The binder covered a largely helical surface of a UPF0160 protein from Strongyloidea, where aromatic and aliphatic side chains formed a hydrophobic patch with basic residues at its rim. The target was assigned by orthology to a C. elegans protein, and its sequence may represent a single domain. All structures and outcomes here were computed, so statements about binding are predictions rather than measurements.

Target sequence: MVGVIGTHNGKFHCDEVLACYMLKRLNQFRDYSVVRTRDPATLDTCDIVVDVGAVYDHSKKRYDHHQKEFNETMQTLSILDFNTKLSSAGLVYAHYGRQLVAEVLLEMVGILYRKLYETFVEAVDAIDNGIPAYDGIPRYHVSGGLSGRVGHLNPHWNEVNPNPDERFQQAMELAGGLLFSHKNH

Starting design, a 69-residue minibinder: LSLAEKKRIIQQIEDTFDDGERISAEVAVVLPAHAENGSEELSRELGRLQGMLVADFMRVMDLLEELRQ

The two are predicted to dock like this:
């Protein structure tokens, strides 16, 4: 019917979930279907490919980061001043993130585009690539209450009874649903 | 949307960004430890944190959509 997004058929990961989510949230790709495959011939027929295929080429809408010589960052792309290696989520965000924000709140694109990457996407990229976001210097300094060098603090997120394993399973289940259907809200 | 509803949505957006900053700060501690002394426990912790970041990103997008209306 409409275009096709290709991605790998292995274990489901957060970066391809986020990448597919962002693409399908855009008006132009909302009705795209998702095919999970590693077959090169099938991937060549896809309109967009994320997280598989060993090619980064925006002109062909190919967004993999696993190839050995891949070292792109927001800074090497001249988009933002972050040096975290991009994952497929980061690549999609780099190219489509402004459009994603603009479709919701045009006047705030510049501020929100940077803030969403800084707050959420950069850490997703760093975890997925196994590389710290910076050279051991925290990007964000919590002065006051944390003076120790170890930074030994209790995970003080908004834990309103979040089971870590349950939340991870919810993210995985949500990704499956988003790849074949949209939230109907 | 009423003004009260808009203010509530804006507060929820701010709270979600605060949560993301807290999670990202935790990543800044855990990820280097995993890089030095990788373990299955640290891998599971990083997976949990990554899932929370993705969920929060999606939540902000949903809240922004609500605010636009």
């Amino acid at each position: 019917m409409v275009g096709v997004i290709g991605t790998h058929n292995g274990k489901f990961h957060c970066d391809e979930v986020l990448a597919c989510y962002m693409l399908k949230r855009l008006n132009q790709f909302r009705d795209y279907s998702v095919v999970r495959t590693r077959d090169p011939a099938t991937l060549d027929t896809c309109d967009i490919v994320v997280d598989v295929g060993a090619v980064y080429d925006h002109s062909k809408k190919r967004y993999d980061h696993h190839q050995k010589e891949f070292n792109e960052t927001m800074q090497t792309l001249s988009i933002l001043d972050f040096n975290t290696k991009l994952s497929s989520a980061g690549l999609v965000y780099a190219h489509y993130g402004r459009q994603l924000v603009a479709e919701v709140l045009l006047e705030m694109v510049g501020i929100l585009y940077r803030k969403l990457y800084e707050t959420f996407v950069e850490a997703v990229d760093a975890i997925d690539n196994g590389i710290p976001a910076y050279d051991g210097i925290p990007r964000y300094h919590v002065s006051g209450g944390l003076s120790g060098r170890v930074g030994h603090l209790n995970p003080h997120w908004n834990e309103v009874n979040p089971n870590p394993d349950e939340r991870f399973q919810q993210a995985m289940e949500l990704a499956g649903g988003l790849l074949f259907s949209h939230k109907n809200h | 949307l009423s003004l009260a509803e808009k203010k509530r949505i804006i507060q929820q957006i701010e709270d979600t960004f605060d949560d993301g900053e807290r999670i990202s700060a935790e990543v800044a501690v855990v990820l280097p430890a995993h890089a030095e002394n990788g373990s299955e426990e640290l891998s599971r912790e990083l997976g949990r944190l990554q899932g929370m970041l993705v969920a929060d990103f999606m939540r902000v997008m949903d809240l922004l959509e609500e605010l636009r209306q």

The binder presented two helices to the target. On helix 2, its Q50, L53, V54, F57, V60 and M61 lay along the hydrophobic patch, while F17, V27 and L31 added contacts from helix 1. Each design was made from the running best and compared with it. Mutations always refer to the binder.

The first design, L46A/E65T, was predicted to bind far worse than the start. Binder L46 had rested against target I127, and E65 had only grazed target R25 and V104, at the other end of helix 2. The variant could not be placed on the target with confidence. Shortening the leucine may have removed useful hydrophobic contact in this background, but the effects of the two mutations could not be separated.

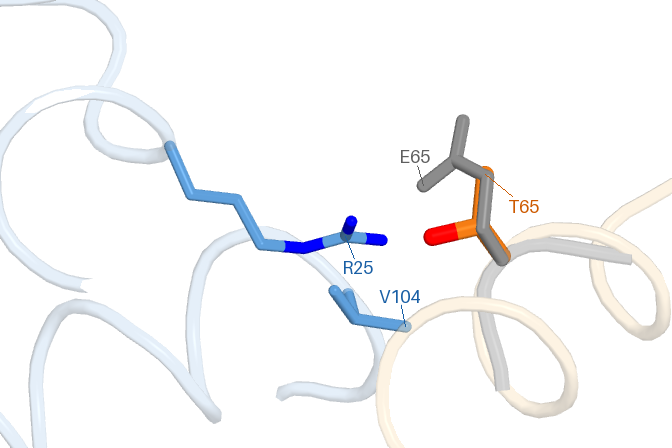
E65T near target R25 and V104, with the old side chain in gray, the new one in orange and target residues in blue. Throughout, dashed lines are the polar contacts of just the one model drawn; only those that persist from model to model count as bonds in the text.

With D56E, the modelled interface deteriorated sharply. Binder D56, on helix 2, had lain against target F120 and formed a salt bridge with target R167, whereas the glutamate variant had no reliable bound structure. Because the charge was preserved, the extra methylene was the likely problem, perhaps displacing the carboxylate or crowding the aromatic ring.

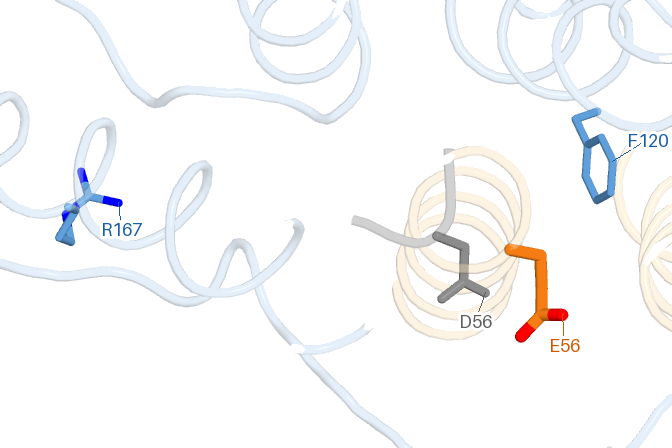
D56E beside target F120 and R167.

G47K was expected to be a much weaker binder. The glycine, on helix 2, had made no persistent contact, and no dependable complex emerged with lysine. No lost interaction accounted for this, although a long, charged side chain may have found too little room near target F168. The starting design remained the running best.

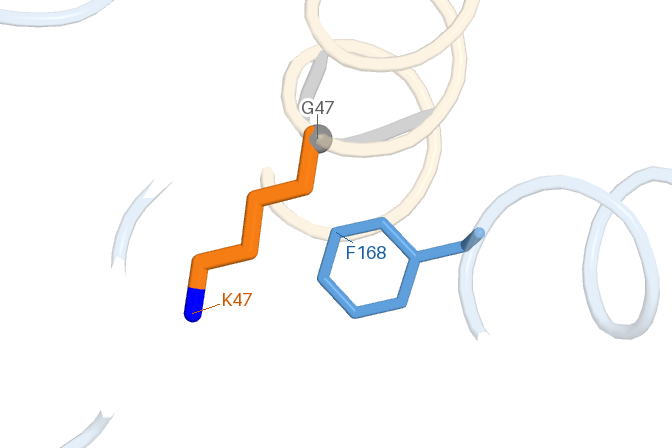
G47K near target F168.

K7P/E14D was predicted to bind better and became the running best. Both positions lay on helix 1, and neither touched the target consistently before or after mutation. The binder shifted on the surface, and its L31 lost contact with target I131. The contacts did not explain the gain, which may have arisen indirectly from a change in the shape or placement of helix 1.

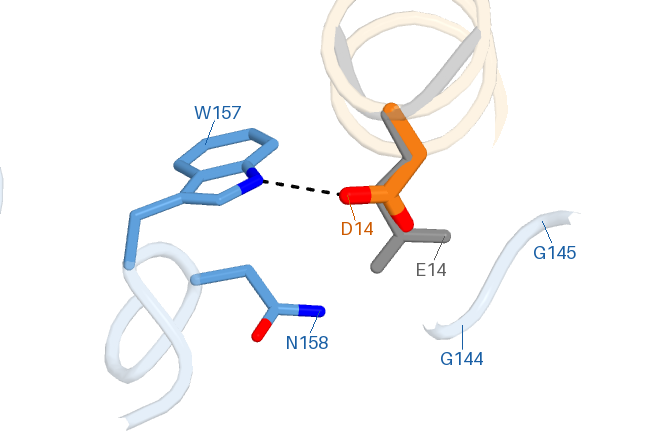
E14D with target G144, G145, W157 and N158.

Adding E5Q left predicted binding about the same, and the mutation was not kept. It removed a negative charge near the beginning of helix 1, where neither glutamate nor glutamine engaged the target. The binder moved, but with no evident benefit or cost.

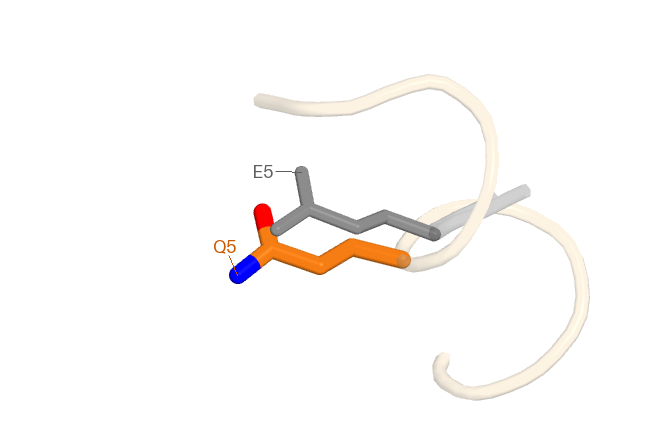
E5Q, with no target residue close enough to be drawn.

The modelled interface deteriorated greatly with I13V/D18Q/L46M/L53F, which gave no trustworthy binding mode. Binder I13 and D18, on helix 1, had been outside the interface. On helix 2, L46 had touched target I127, and L53 had nestled among target F120, A123 and V124. A rigid phenyl ring could plausibly have overfilled the space occupied by L53, although any of the four mutations might have contributed.

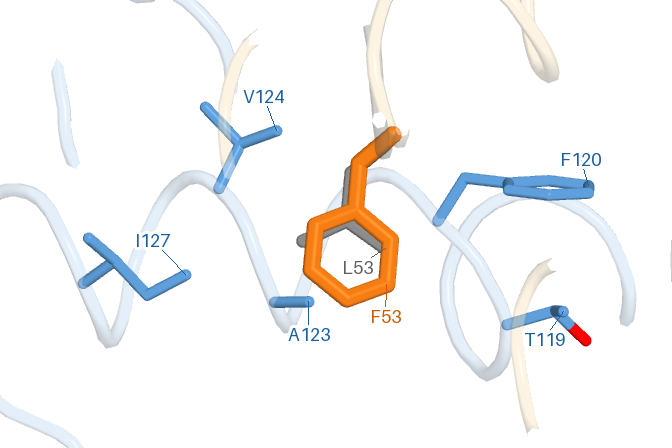
L53F among target T119, F120, A123, V124 and I127.

R68K was expected to bind about as well as the running best and was not carried forward. At the end of helix 2, the arginine had leaned on target V104. The lysine kept that contact in a shifted complex and added a hydrogen bond to the backbone of target E103. Such a bond at an exposed edge competes with water, which may be why it brought no clear gain.

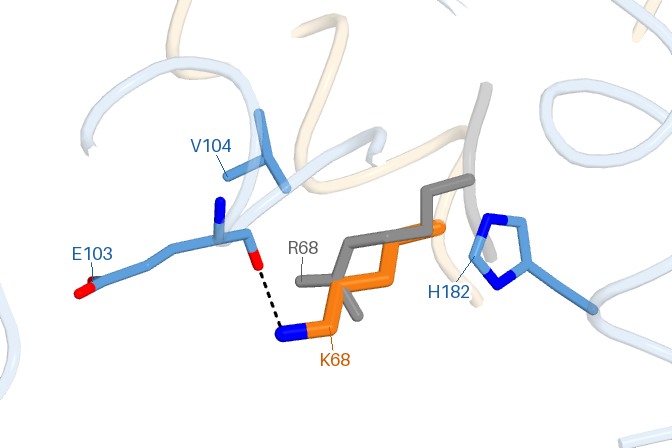
R68K near target E103, V104 and H182.

E65T, this time alone and on the K7P/E14D background, was expected to be a stronger binder and became the running best. In that background, binder E65 had formed a salt bridge with target R25, which the threonine replaced with a hydrogen bond to the same residue. As the binder repositioned, its R68 gained a hydrogen bond to the target E103 backbone, while its L31, P32 and M61 lost packing against target G130, P132 and R25, respectively. A short, neutral hydroxyl side chain apparently suited this rim position, and the failure of L46A/E65T evidently did not reflect a general intolerance of threonine.

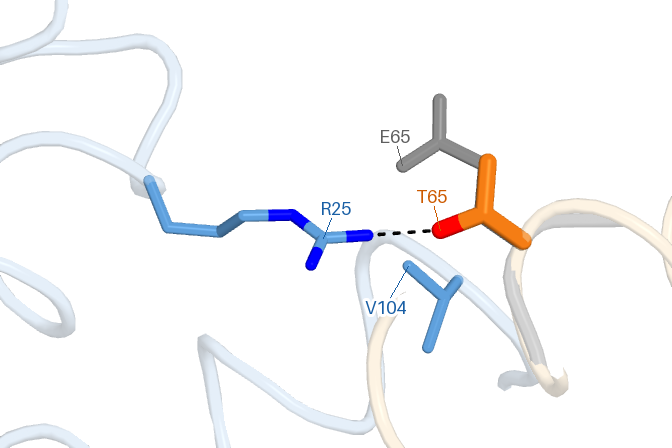
E65T beside target R25 and V104.

Q11Y/D14T/L31M/L46Y was predicted to bind much worse, and its placement on the target was uncertain. Binder Q11 and D14 had made no lasting contacts, whereas L31 had met target A126 and L46 had met target I127 and I131. Methionine and tyrosine may have been too long or bulky where both helices approached this stretch of the target. The design also replaced the previously retained D14, so the cause could not be localized.

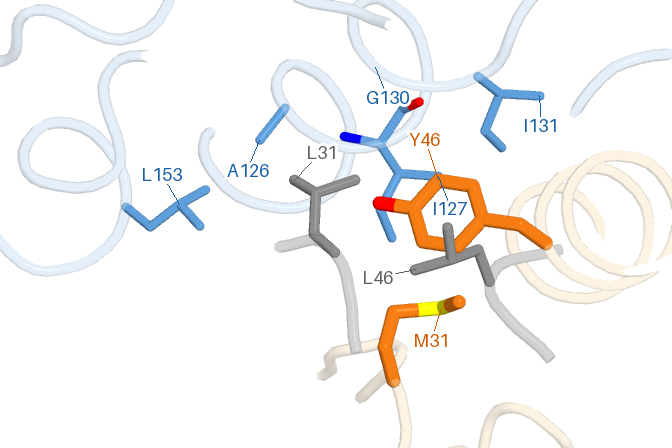
L31M and L46Y around target A126, I127, G130, I131 and L153.

With V27A/E36A/R68A, the modelled interface improved, and all three alanines entered the running best. Binder A27 still reached target I127, as the valine had, and position 36 remained away from the target. A68 gave up the hydrogen bond to the target E103 backbone and only brushed target V104 and L105. Binder M61 also lost contact with V104 as the complex rearranged. The long side chain at 68 was therefore dispensable in this combination. Alanine favors helices and may have allowed a better fit, but the contacts did not reveal which mutation helped.

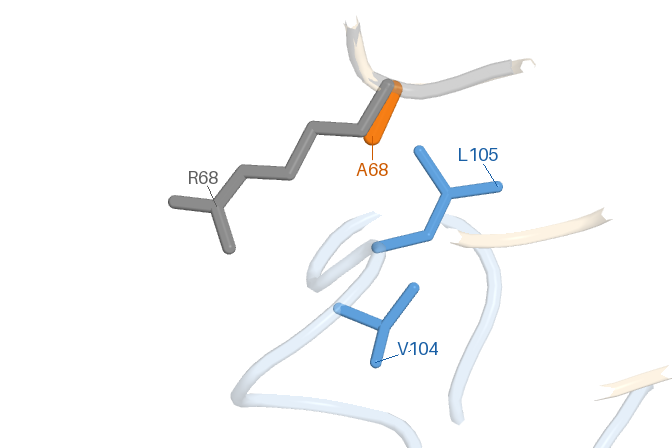
R68A near target V104 and L105.

R48S/G51A produced no appreciable change in predicted binding and was set aside. Both positions were on helix 2. In the running best, R48 had no stable target partner, and serine found none either. G51 had made only marginal contact with target C14, while the alanine methyl group rested on target F168 in a shifted complex. This small hydrophobic addition was accommodated without a net advantage.

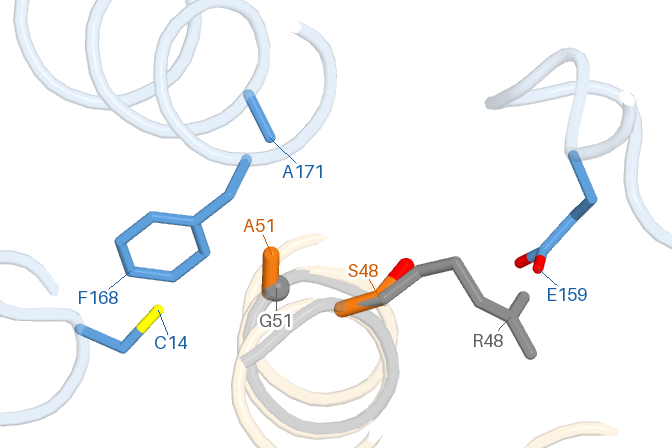
G51A and R48S with target C14, E159, F168 and A171.

E21S/L46A/R48S/G51A was predicted to bind better and became the running best. On helix 1, binder E21 had formed a salt bridge with target K115, whereas S21 only skimmed target T119. The binder moved, and position 46 exchanged the leucine's contact with target I127 for an alanine contact with target I131. S48 stayed clear of the target, and A51 lay in slight contact with target C14. Since R48S/G51A alone had been neutral, the gain appeared to require E21S, L46A or both, possibly in cooperation with the other pair. Smaller side chains may have let the helices settle more favorably. L46A had also been part of the much weaker first design, so its effect probably depended on the surrounding sequence.

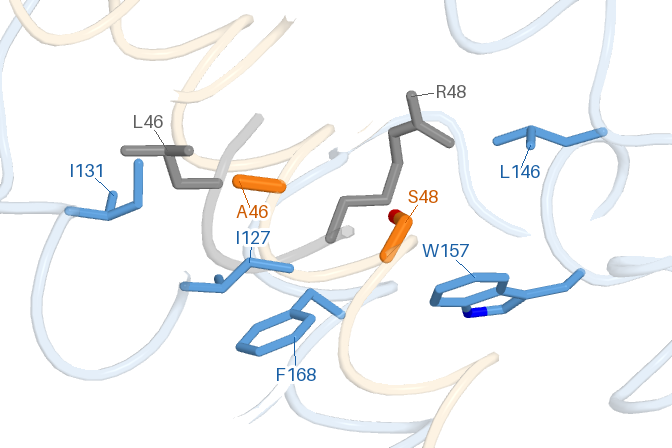
R48S and L46A with target I127, I131, L146, W157 and F168.

V30Y/E45D/V60I was expected to be a weaker binder. Position 30, on helix 1, stayed out of contact as either valine or tyrosine. On helix 2, the shorter D45 no longer reached target S143, while I60 met target L116 and F120 just as the valine had. The binder was displaced, so that its L31 lost target G130 and I131 and its H34 lost I131. Loosening at this target loop may have caused the decline, though no single mutation could be held responsible.

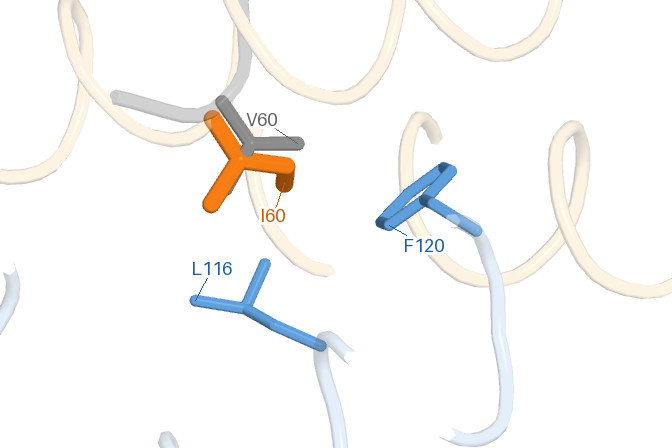
V60I against target L116 and F120.

The modelled interface also deteriorated with S21L/S39A/E41D/M58F. Binder L21 made fuller contact with target T119 than the serine had, and F58 took over the methionine's contact with target Y21. Position 39, in the connecting loop, and position 41, on helix 2, remained off the interface. In the altered complex, binder M61 regained packing against target R25, but binder L31, H34 and A46 all lost target I131. As in the preceding design, weaker predicted binding accompanied withdrawal from I131, suggesting that added bulk elsewhere did not compensate for it.

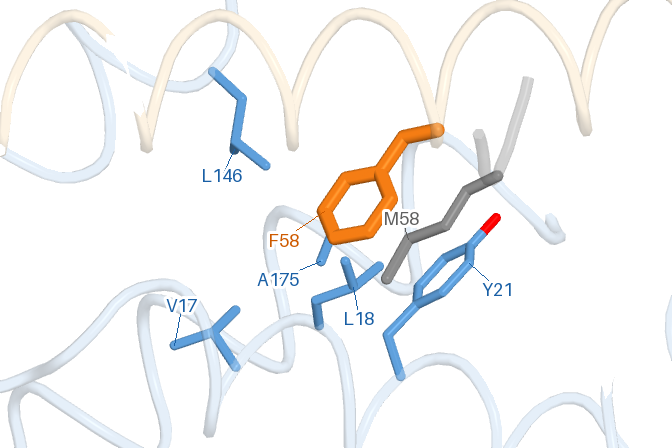
M58F with target V17, L18, Y21, L146 and A175.

F17W/L53F was predicted to bind far worse and yielded no credible complex. Binder F17 had fitted against target L112, K115, L116, T119 and F120, while binder L53 had met F120, A123 and V124. Both mutations enlarged residues around target F120, making steric crowding a reasonable explanation. L53F had now appeared in two much weaker designs, although it was never tested alone.

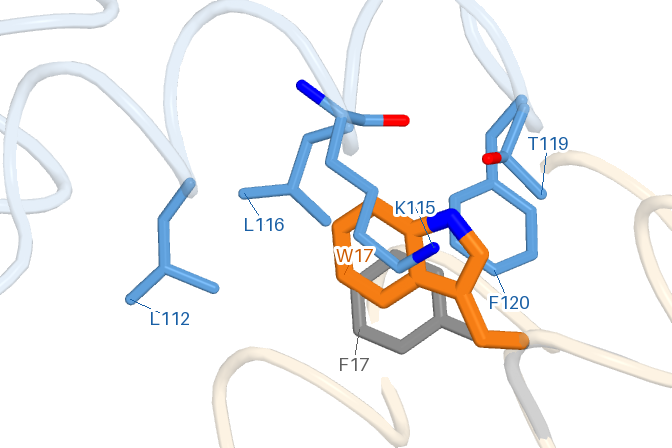
F17W among target L112, K115, L116, T119 and F120.

G38A left the modelled interface about as good as before and was not adopted. Neither glycine nor alanine at this position in the connecting loop made a sustained target contact. The binder shifted, but the loop appeared to tolerate the added methyl group.

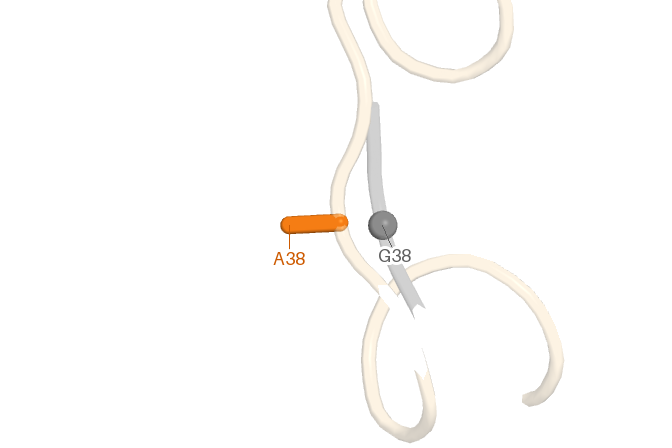
G38A, with no target residue near enough to be shown.

The best design overall carried K7P/E14D/E21S/V27A/E36A/L46A/R48S/G51A/E65T/R68A. It was predicted to bind far better than the start, with a confidently modelled interface.

Final sequence: LSLAEKPRIIQQIDDTFDDGSRISAEAAVVLPAHAANGSEELSREAGSLQAMLVADFMRVMDLLTELAQ

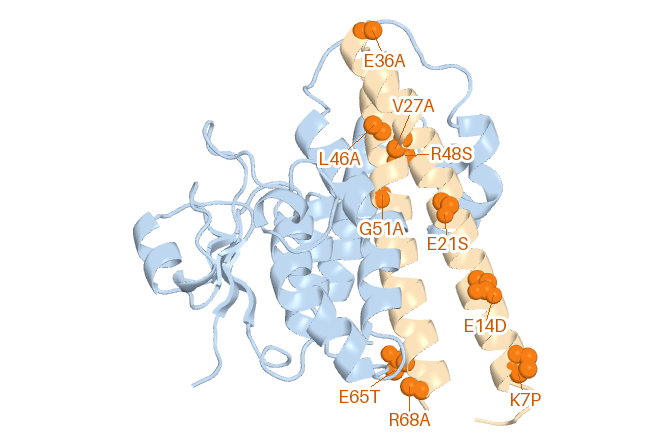
The final complex, with the target in pale blue, the binder in pale orange and side chains that differ from the start as orange spheres.

The predictions favored a binder that kept its original hydrophobic core. Binder F57 sat at the center, among target L18, Y21, M22, Y93, L100, L116, F120 and V121, with a second aromatic, F17, on the target helix bearing L116 and F120. Aliphatic L53, V54, V60 and L64 and the methionines at 58 and 61 filled in around them. Binder Q50 and S24 supplied hydrogen bonds to the backbone of target V124 and T119, respectively. At the rim, binder D62 and T65 offered a carboxylate and a hydroxyl to target R25, and binder E26 paired with target R149. At the opposite end from R25, the favored arrangement kept binder L31, H34 and A46 against target I131.

The predictions also favored small side chains at binder positions 21, 27, 46 and 68, although these arrived in combinations, and the starting salt bridges to target K115 and R167 were both absent from the final interface. The clearest changes to avoid were glutamate in place of D56 and lysine in place of G47, each strongly disfavored on its own in the starting design. Larger aromatics at 17 and 53, and tyrosine at 46, were suspect on the evidence of combined mutations only.